A face built mostly of beta strands poses a mixed chemical problem when charged side chains stand among tyrosines and aliphatic groups: a binder has to cover the greasy parts without leaving buried charges unpaired. The target here is a PmbA/TldA family metallopeptidase from an unclassified Thermococcus, possibly just one domain of it, and the binder is a 66-residue pair of helices joined by a loop. Nothing is measured in a lab; every structure and every outcome is computed.

Target: MEALERALKWAEENLKAEYIELRYEDLRKTTLGLKDGVFTSFTGKLHRGVAIRVLADGAWGFASTSELENLEKKIEEAYKLARAAAQTKKEKIQLAEIKPVEDFVKSKMRVKPREVDIEEKVAHLRELEKLLKEDEAVKSVQIRYEDGGGKKILLTNEGTRIEWDYNYLYQGTYVTGKADGKLAMARDSIGAVDYGWELMTEIEPNEKVKERLLRKMHSQLKGVSPKRGEWPIVAGPIVVG

Starting binder: SKELIIDIYDNLDLIKIYIKQLKDSLGYNGKGGLILRMDIIELIERHANRVVESSKELIKELEEES

Structure prediction before any mutation:
Amino acid sequence: MEALERALKWAEENLKAEYIELRYEDLRKTTLGLKDGVFTSFTGKLHRGVAIRVLADGAWGFASTSELENLEKKIEEAYKLARAAAQTKKEKIQLAEIKPVEDFVKSKMRVKPREVDIEEKVAHLRELEKLLKEDEAVKSVQIRYEDGGGKKILLTNEGTRIEWDYNYLYQGTYVTGKADGKLAMARDSIGAVDYGWELMTEIEPNEKVKERLLRKMHSQLKGVSPKRGEWPIVAGPIVVG
Amino acid sequence: SKELIIDIYDNLDLIKIYIKQLKDSLGYNGKGGLILRMDIIELIERHANRVVESSKELIKELEEES
Repeated sequence: MEALERALKWAEENLKAEYIELRYEDLRKTTLGLKDGVFTSFTGKLHRGVAIRVLADGAWGFASTSELENLEKKIEEAYKLARAAAQTKKEKIQLAEIKPVEDFVKSKMRVKPREVDIEEKVAHLRELEKLLKEDEAVKSVQIRYEDGGGKKILLTNEGTRIEWDYNYLYQGTYVTGKADGKLAMARDSIGAVDYGWELMTEIEPNEKVKERLLRKMHSQLKGVSPKRGEWPIVAGPIVVG
Repeated sequence: SKELIIDIYDNLDLIKIYIKQLKDSLGYNGKGGLILRMDIIELIERHANRVVESSKELIKELEEES
């Protein structure tokens, strides 16, 4: 926060911009893919950086940096790009007046996915695979999981200062089944932005995903499709299948 | 490949989930609702971009199977 505010103050004092926007992100992402007992993807990624956009002389300029010590230089770069773009523009951008906002917004999530040990995430996916494979008709299982989140900050030279917890997670589950010479392919997807790990353990636990997914698979094996309007719809996370 | 098709389906399912959450979020006023909607839109765009990339890769594979 302090480094961002110092850079913004410097830009306000040294540049003649109509609008300066700084978007800071400090995010972590976990991606897991499990297919037939083997993890086909297993990655963790960190993303820290600032996205910059400047409106000057009626045109936009953009820059970004992963290093906060470069922030003033990058704001000036965006400013110079905006001014260069303005020299060729016939119609100038004019922003509507926006009321500044200062806020700190916490996610409603109870358990941040990035705070859950990777081993627990792995065990969760392996448990679901095991539950699905208890059905003799299931011939393959593929599960894809991702979570992401961390801190985001929005600062503007109009006085907006917002800090919030960014969060999402999702899980896609795909099975193939075979019985009596017939084949089925069924899938189930869950995801949320306003729930954390409790999505996986309390709201949409593995047994619930298993039941829903295997019901769809067996309907296909018998040549019966679910009727429209019979699929569950729940508040919060939405299941598509 | 089958993997690319599954990837496309998975991302399309998630887009539909997030569109429903976006619609539901329209009932939320204030700054928290705006932040939530902005985050959902970013996720929708990311999954749409993944569909485009997987589709491009699938087209390449089909063109190489001459």

Each round makes three swaps in the baseline, the best design so far, which changes only when a variant beats it. Swapped residues always belong to the binder, and the partners they touch belong to the target.

Round 1 tries E3Q and Y18I in the first helix and R50M in the second. Glu3 forms salt bridges with the target's Lys35 and Arg144 and a hydrogen bond with Gln142. Tyr18 rests on Val193, and Arg50 pairs with Glu146 and bonds to Tyr170, close to the like-charged Lys29. The variant's predicted binding underperforms the baseline. No reliable placement emerges, perhaps because two charged anchors disappear together.

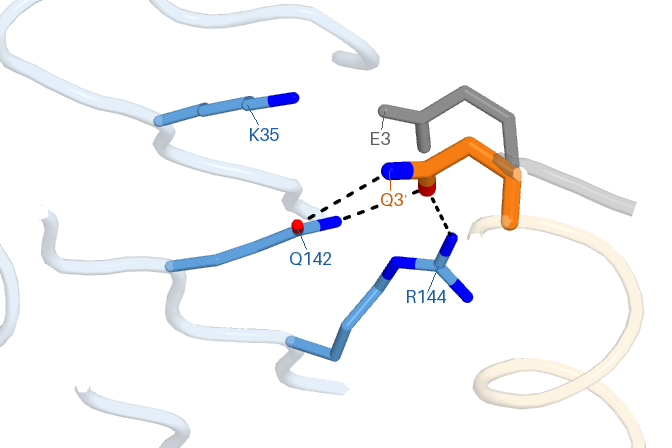
E3Q beside the target's Lys35, Gln142 and Arg144, with the old side chain gray, the new one orange and target residues blue. Throughout, dashed lines are the polar contacts of just the one model drawn; the description keeps to bonds found in a majority of the models.

Round 2 makes Y9L, I35L and R46K. Tyr9 lies against Arg187, Ile35 in the second helix against Ile162 and Trp164, and Arg46 bonds to Tyr168. The swaps make predicted binding stronger, and the variant becomes the baseline. The binder shifts: Leu9 touches Arg187 and Ile233 and adds a backbone hydrogen bond to Arg187, Leu35 keeps both hydrophobic partners, and Lys46 lets go. The binder's Gly32 gains a backbone bond to Asp103. Better overall seating may matter more than any single swap.

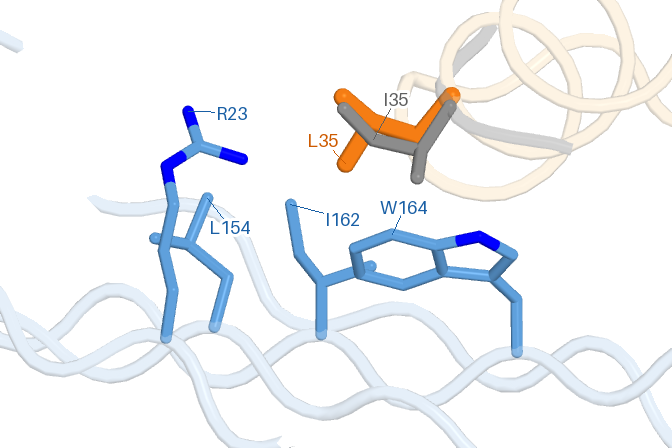
I35L near the target's Leu154, Ile162 and Trp164, with the old binder laid onto the new pose.

Round 3 tests D13W, G32F and D39Q. Asp13 pairs with Arg187 and bonds to Tyr170 and Ser189, Gly32 holds Asp103 through its backbone, and Asp39 pairs with Lys152 and bonds to Trp164. Together the swaps likely disfavor complex formation severely. The model finds no convincing pose, plausibly because two salt bridges go while bulky rings arrive.

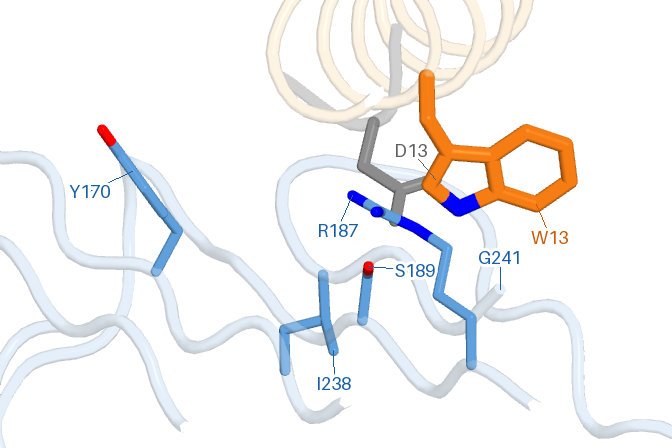
D13W among the target's Tyr170, Arg187 and Ser189.

Round 4 brings D10E, I17V and L36F. Asp10 pairs with Arg144 and bonds to Tyr170 and Tyr174, Ile17 covers Tyr170 and Gly191, and Leu36 sits on Trp164 and Tyr166. With these swaps, the complex is expected to form less readily. In a shifted pose, Glu10 keeps the Tyr174 bond but loses the salt bridge, Val17 moves to Val240, and Phe36 only grazes Val193 and Asp194. Even conservative changes appear able to pull the binder off Tyr170.

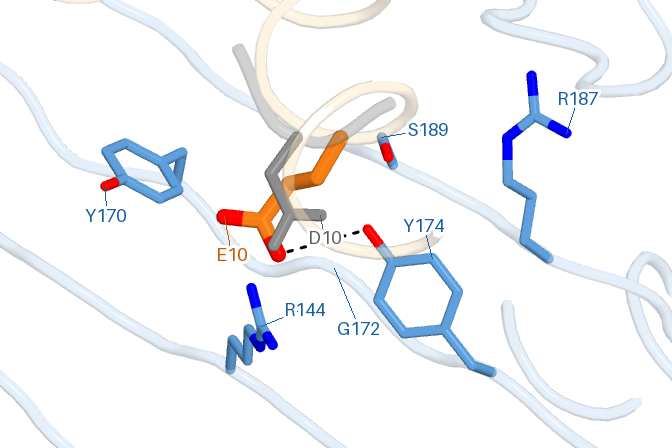
D10E with the target's Arg144, Tyr170 and Tyr174.

Round 5 changes the first helix with D7Y, Q21I and D24F. Asp7 pairs with Arg144, Gln21 touches Val193, and Asp24 sits near the like-charged Asp194. The variant's modelled binding falls far below the baseline's. Its position is unresolved, so any relief of repulsion at Asp194 seems outweighed, possibly by the lost Arg144 salt bridge.

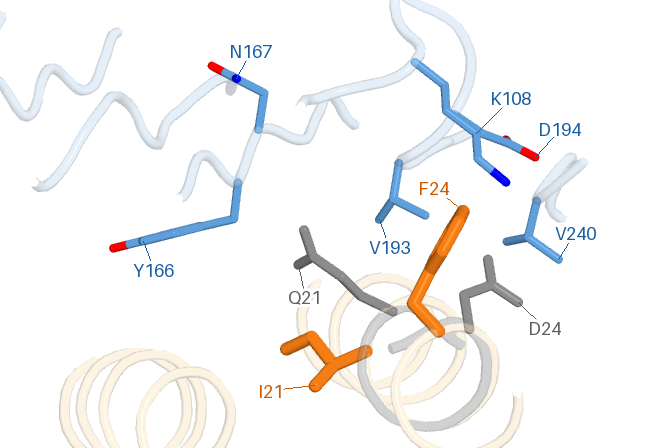
D24F and Q21I near the target's Val193 and Asp194, with the variant laid onto the earlier pose.

Round 6 combines I17M, K20V and Q21K, where the old residues touch Tyr170 and Gly191, Val240, and Val193, respectively. The swaps make computed binding weaker. Met17 leaves Tyr170 to lie along Tyr168, Gly191, Ala192 and Val193, Val20 has no steady partner, and Lys21 gains a salt bridge to Asp194. The gains may not repay losses elsewhere, including the binder's Leu36 leaving Trp164.

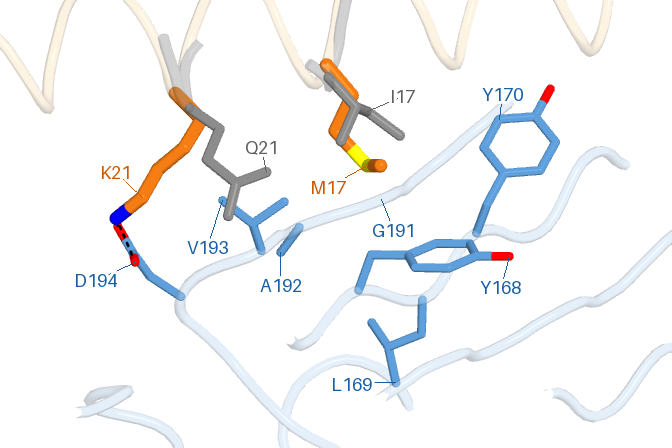
I17M and Q21K along the target's Tyr168, Tyr170, Gly191, Val193 and Asp194.

Round 7 tries L9P, Q21F and L35F. Leu9 meets Arg187 and Ile233, Gln21 meets Val193, and Leu35 meets Ile162 and Trp164. The set likely disfavors complex formation by a wide margin. No dependable pose results. Proline lacks the amide hydrogen that a helix needs, making it a suspect, though either new ring could also crowd the interface.

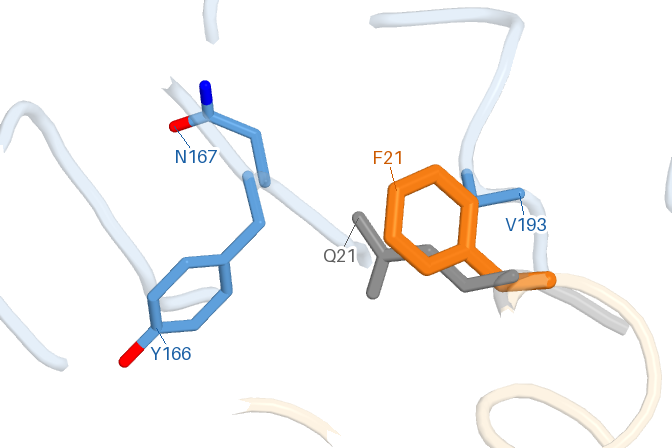
Q21F near the target's Tyr166, Asn167 and Val193, with the variant laid onto the earlier pose.

Round 8 makes D7N, D24K and L36F. Asp7 pairs with Arg144, Asp24 neighbors Asp194, and Leu36 rests on Trp164 and Tyr166. The complex is predicted to form less readily. Asn7 holds Arg144 by a hydrogen bond alone, Lys24 finds no lasting partner, and Phe36 moves to Val105. Phenylalanine has now left the aromatic pair twice, suggesting that leucine fits there better.

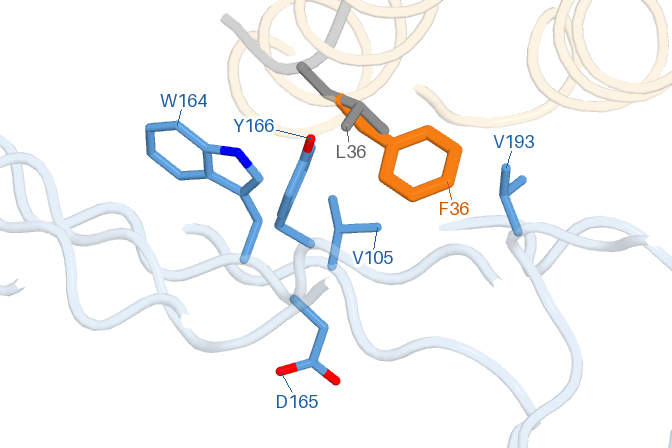
L36F among the target's Val105, Trp164 and Tyr166.

Round 9 tests I6V, D10H and E42D. Ile6 lies on Arg144 and Tyr174, Asp10 engages Arg144, Tyr170 and Tyr174, and Glu42 has no steady contact. The variant's predicted binding outperforms the baseline, which it replaces. Val6 keeps both partners and adds Gln142, while Asp42 stays free. His10 lies against Arg144 and Tyr170 and hydrogen-bonds to both Arg144 and Glu146. An imidazole can donate and accept hydrogen bonds, which may suit a spot between opposite charges, though its share of the gain is not isolated.

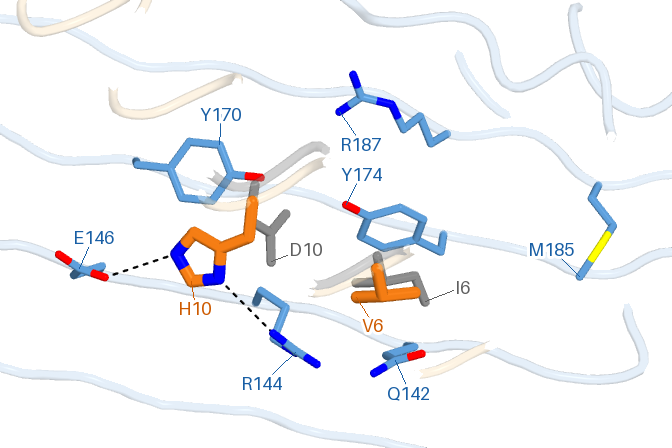
D10H and I6V with the target's Gln142, Arg144, Glu146, Tyr170 and Tyr174.

Round 10 brings L14K, G30P and G33L. Leu14 covers Glu146, Tyr168 and Tyr170. Gly30 in the loop brushes Asp103, and Gly33 just beyond it brushes Asp103 and Val105. The swaps make expected binding much weaker. The model cannot place the binder with confidence. A charge among the tyrosines could be costly, as could losing glycines where the chain turns.

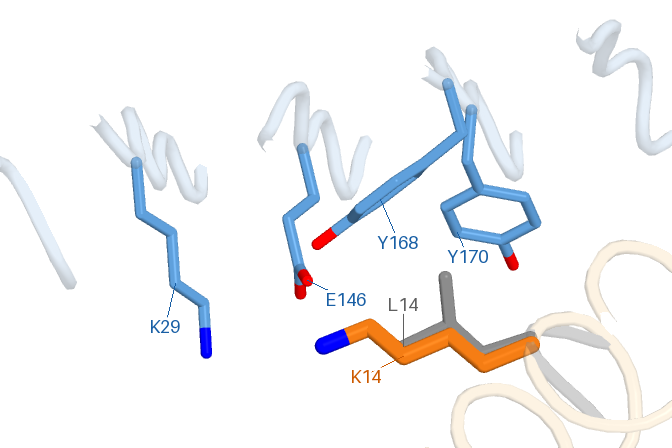
L14K near the target's Glu146, Tyr168 and Tyr170, with the variant laid onto the earlier pose.

Round 11 makes G30R, K31F and L35W. Gly30 skims Asp103, Lys31 touches Val101 and Ile162 with a backbone bond to Asp103, and Leu35 sits on Ile162 and Trp164. These swaps likely disfavor complex formation strongly. Arg30 still only skims Asp103, Phe31 retains just Val101, and Trp35 adds Leu154. The pose shifts and the binder's Glu3 loses Arg144, so bulk here may lever the first helix out of register.

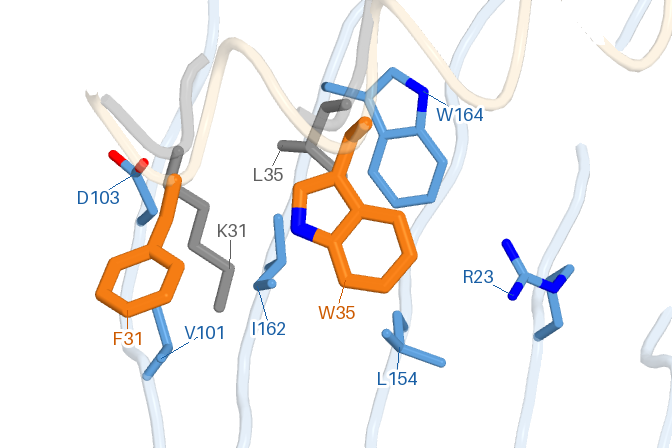
L35W and K31F by the target's Val101, Leu154, Ile162 and Trp164, with the old binder laid onto the new pose.

Round 12 tries Y18F, D24E and L43M. Tyr18 lies against Tyr168 and hydrogen-bonds to it, Asp24 neighbors Asp194, and Leu43 touches Tyr166. The complex is expected to form more readily, and all three swaps enter the baseline. Phe18 keeps the ring contact without the hydrogen bond, Glu24 remains near Asp194, and Met43 only grazes Tyr166. The contacts do not explain the gain.

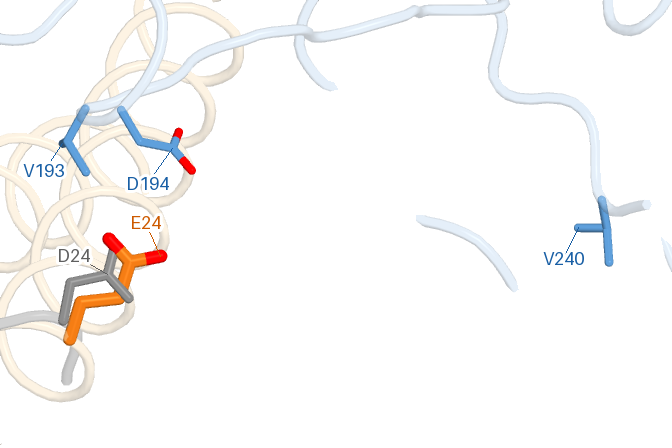
D24E near the target's Val193, Asp194 and Val240.

Round 13 combines F18W, E24R and Y28F. Phe18 rests on Tyr168, Glu24 sits by Asp194, and Tyr28 in the loop touches Val105. The variant's computed binding badly underperforms the baseline. Trp18 adds Tyr166, Arg24 pairs with Asp194, and Phe28 adds Asp103 and Ile162. However, the binder shifts, and its Lys31 and Gly32 lose their backbone bonds to Asp103, which may cost more than the new contacts return.

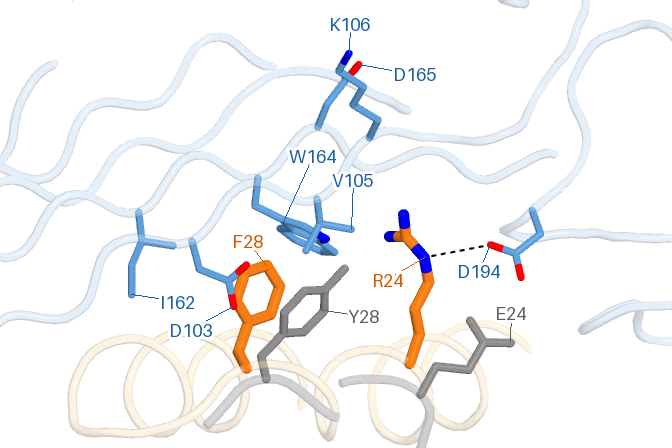
E24R and Y28F near the target's Asp103, Val105, Ile162 and Asp194, with the old binder laid onto the new pose.

Round 14 changes the second helix with D39Q, R50K and L62S. Asp39 holds Lys152 and Trp164, Arg50 sits near the target's Lys29, and Leu62 has no steady partner. The swaps make predicted binding far weaker. Gln39 moves to Tyr166 and the backbone of Asn167, Lys50 brushes Tyr170, and Ser62 stays free. In the shifted pose, the binder's His10 loses its bonds to Arg144 and Glu146. Removing the Lys152 salt bridge may unseat both helices.

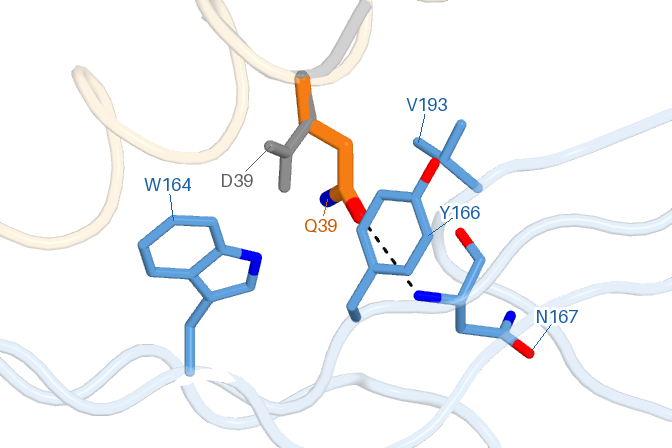
D39Q by the target's Trp164, Tyr166 and Asn167, with the old binder laid onto the new pose.

Round 15 tests E3P, K20E and Y28H. Glu3 engages the target's Lys35, Gln142 and Arg144, Lys20 now has no steady contact, and Tyr28 touches Val105. The trio likely disfavors complex formation heavily. Pro3 hardly reaches Arg144, Glu20 meets Val239, and His28 keeps Val105. Losing the salt bridges at position 3 is the most evident explanation, consistent with round 1.

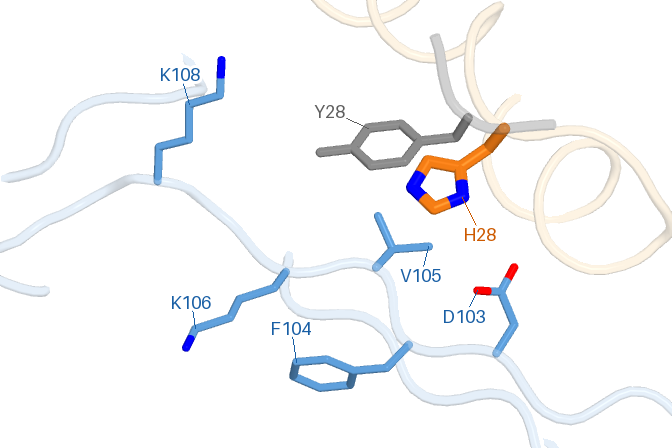
Y28H beside the target's Asp103, Val105 and Lys106.

Round 16 makes D7Y, H10F and L58E. Asp7 pairs with Arg144, His10 links Arg144 and Glu146 over Tyr170, and Leu58 has no steady target contact. The complex is predicted to form far less readily. No trustworthy arrangement appears, perhaps because Arg144 loses two polar partners at once.

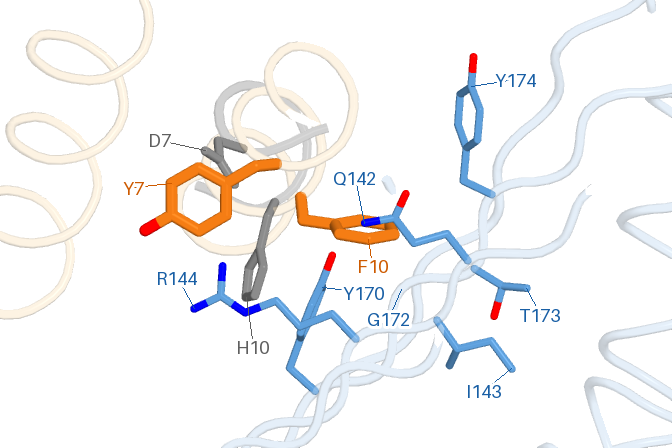
H10F and D7Y near the target's Gln142, Arg144, Tyr170 and Tyr174.

Round 17 brings L14K, I17M and D39E. Leu14 covers Tyr168 and Tyr170, Ile17 covers Tyr170 and Gly191, and Asp39 holds Lys152 and Trp164. The variant's modelled binding trails the baseline by far. Lys14 pairs with Glu146, Met17 again leaves Tyr170, and Glu39 keeps Lys152 but drops Trp164. The binder's His10 loses its bonds to Arg144 and Glu146, so the new salt bridge may come at the expense of both that network and the tyrosine cover.

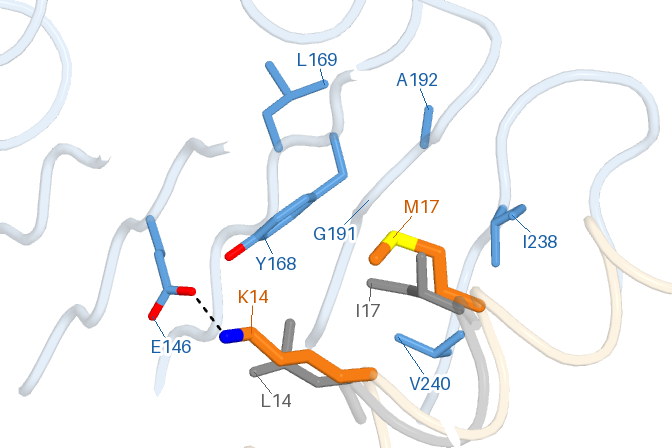
I17M and L14K with the target's Glu146, Tyr168, Gly191 and Ala192.

Round 18 tries D7Y, H10D and Y28W. Asp7 pairs with Arg144, His10 bonds to Arg144 and Glu146, and Tyr28 rests on Val105. The swaps make computed binding much weaker. The pose is again undetermined, as in every variant carrying D7Y. Earlier baselines tolerate Asp10, which points toward Tyr7 or the bulkier Trp28 without settling the matter.

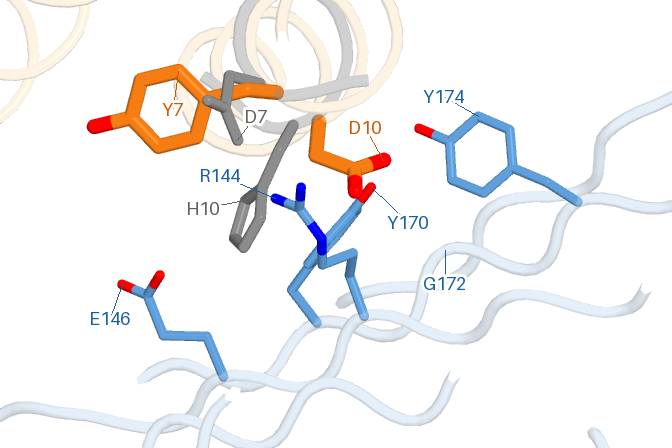
H10D and D7Y near the target's Arg144, Glu146 and Tyr170, with the variant laid onto the earlier pose.

The best design comes from round 12 and carries I6V, Y9L, D10H, Y18F, D24E, I35L, E42D, L43M and R46K. It has a confidently modelled interface and is predicted to bind far better than the start.

Final binder: SKELIVDILHNLDLIKIFIKQLKESLGYNGKGGLLLRMDIIDMIEKHANRVVESSKELIKELEEES

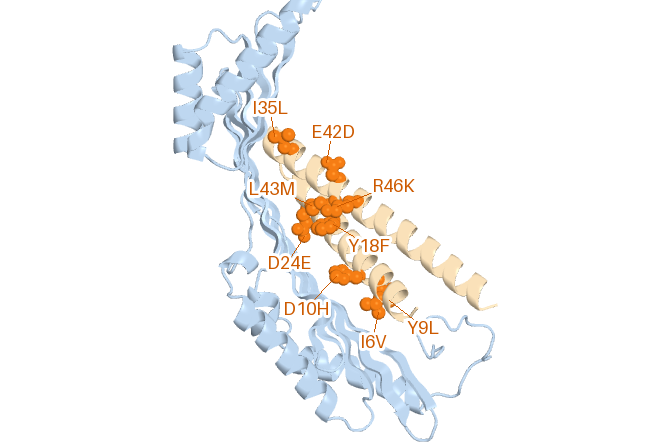
The final complex, with the target pale blue, the binder pale orange and the side chains changed from the start as orange spheres.

Since swaps always come in threes, the preferences at single positions are inferences. On the binder's first helix, the predictions favor acids at 3 and 7 for the target's Arg144, histidine at 10 between Arg144 and Glu146, and aspartate at 13 for Arg187 and Tyr170. They favor aliphatic side chains at 6, 9, 14 and 17 and phenylalanine at 18, covering the target's Tyr174, Tyr170 and Tyr168. On the second helix, they favor the backbone of Lys31 and Gly32 against the target's Asp103, leucines at 35 and 36 over Ile162, Trp164 and Tyr166, and aspartate at 39 for Lys152 and Trp164.

The predictions go against variants that remove those acids, put lysine at binder position 14, place proline in the first helix, replace the glycines around the turn or add large rings at 32, 35 or 36. New salt bridges to the target's Asp194 or Glu146 appear only in variants that fare worse, so an extra charge pair seems a poor trade when it disturbs how the two helices sit.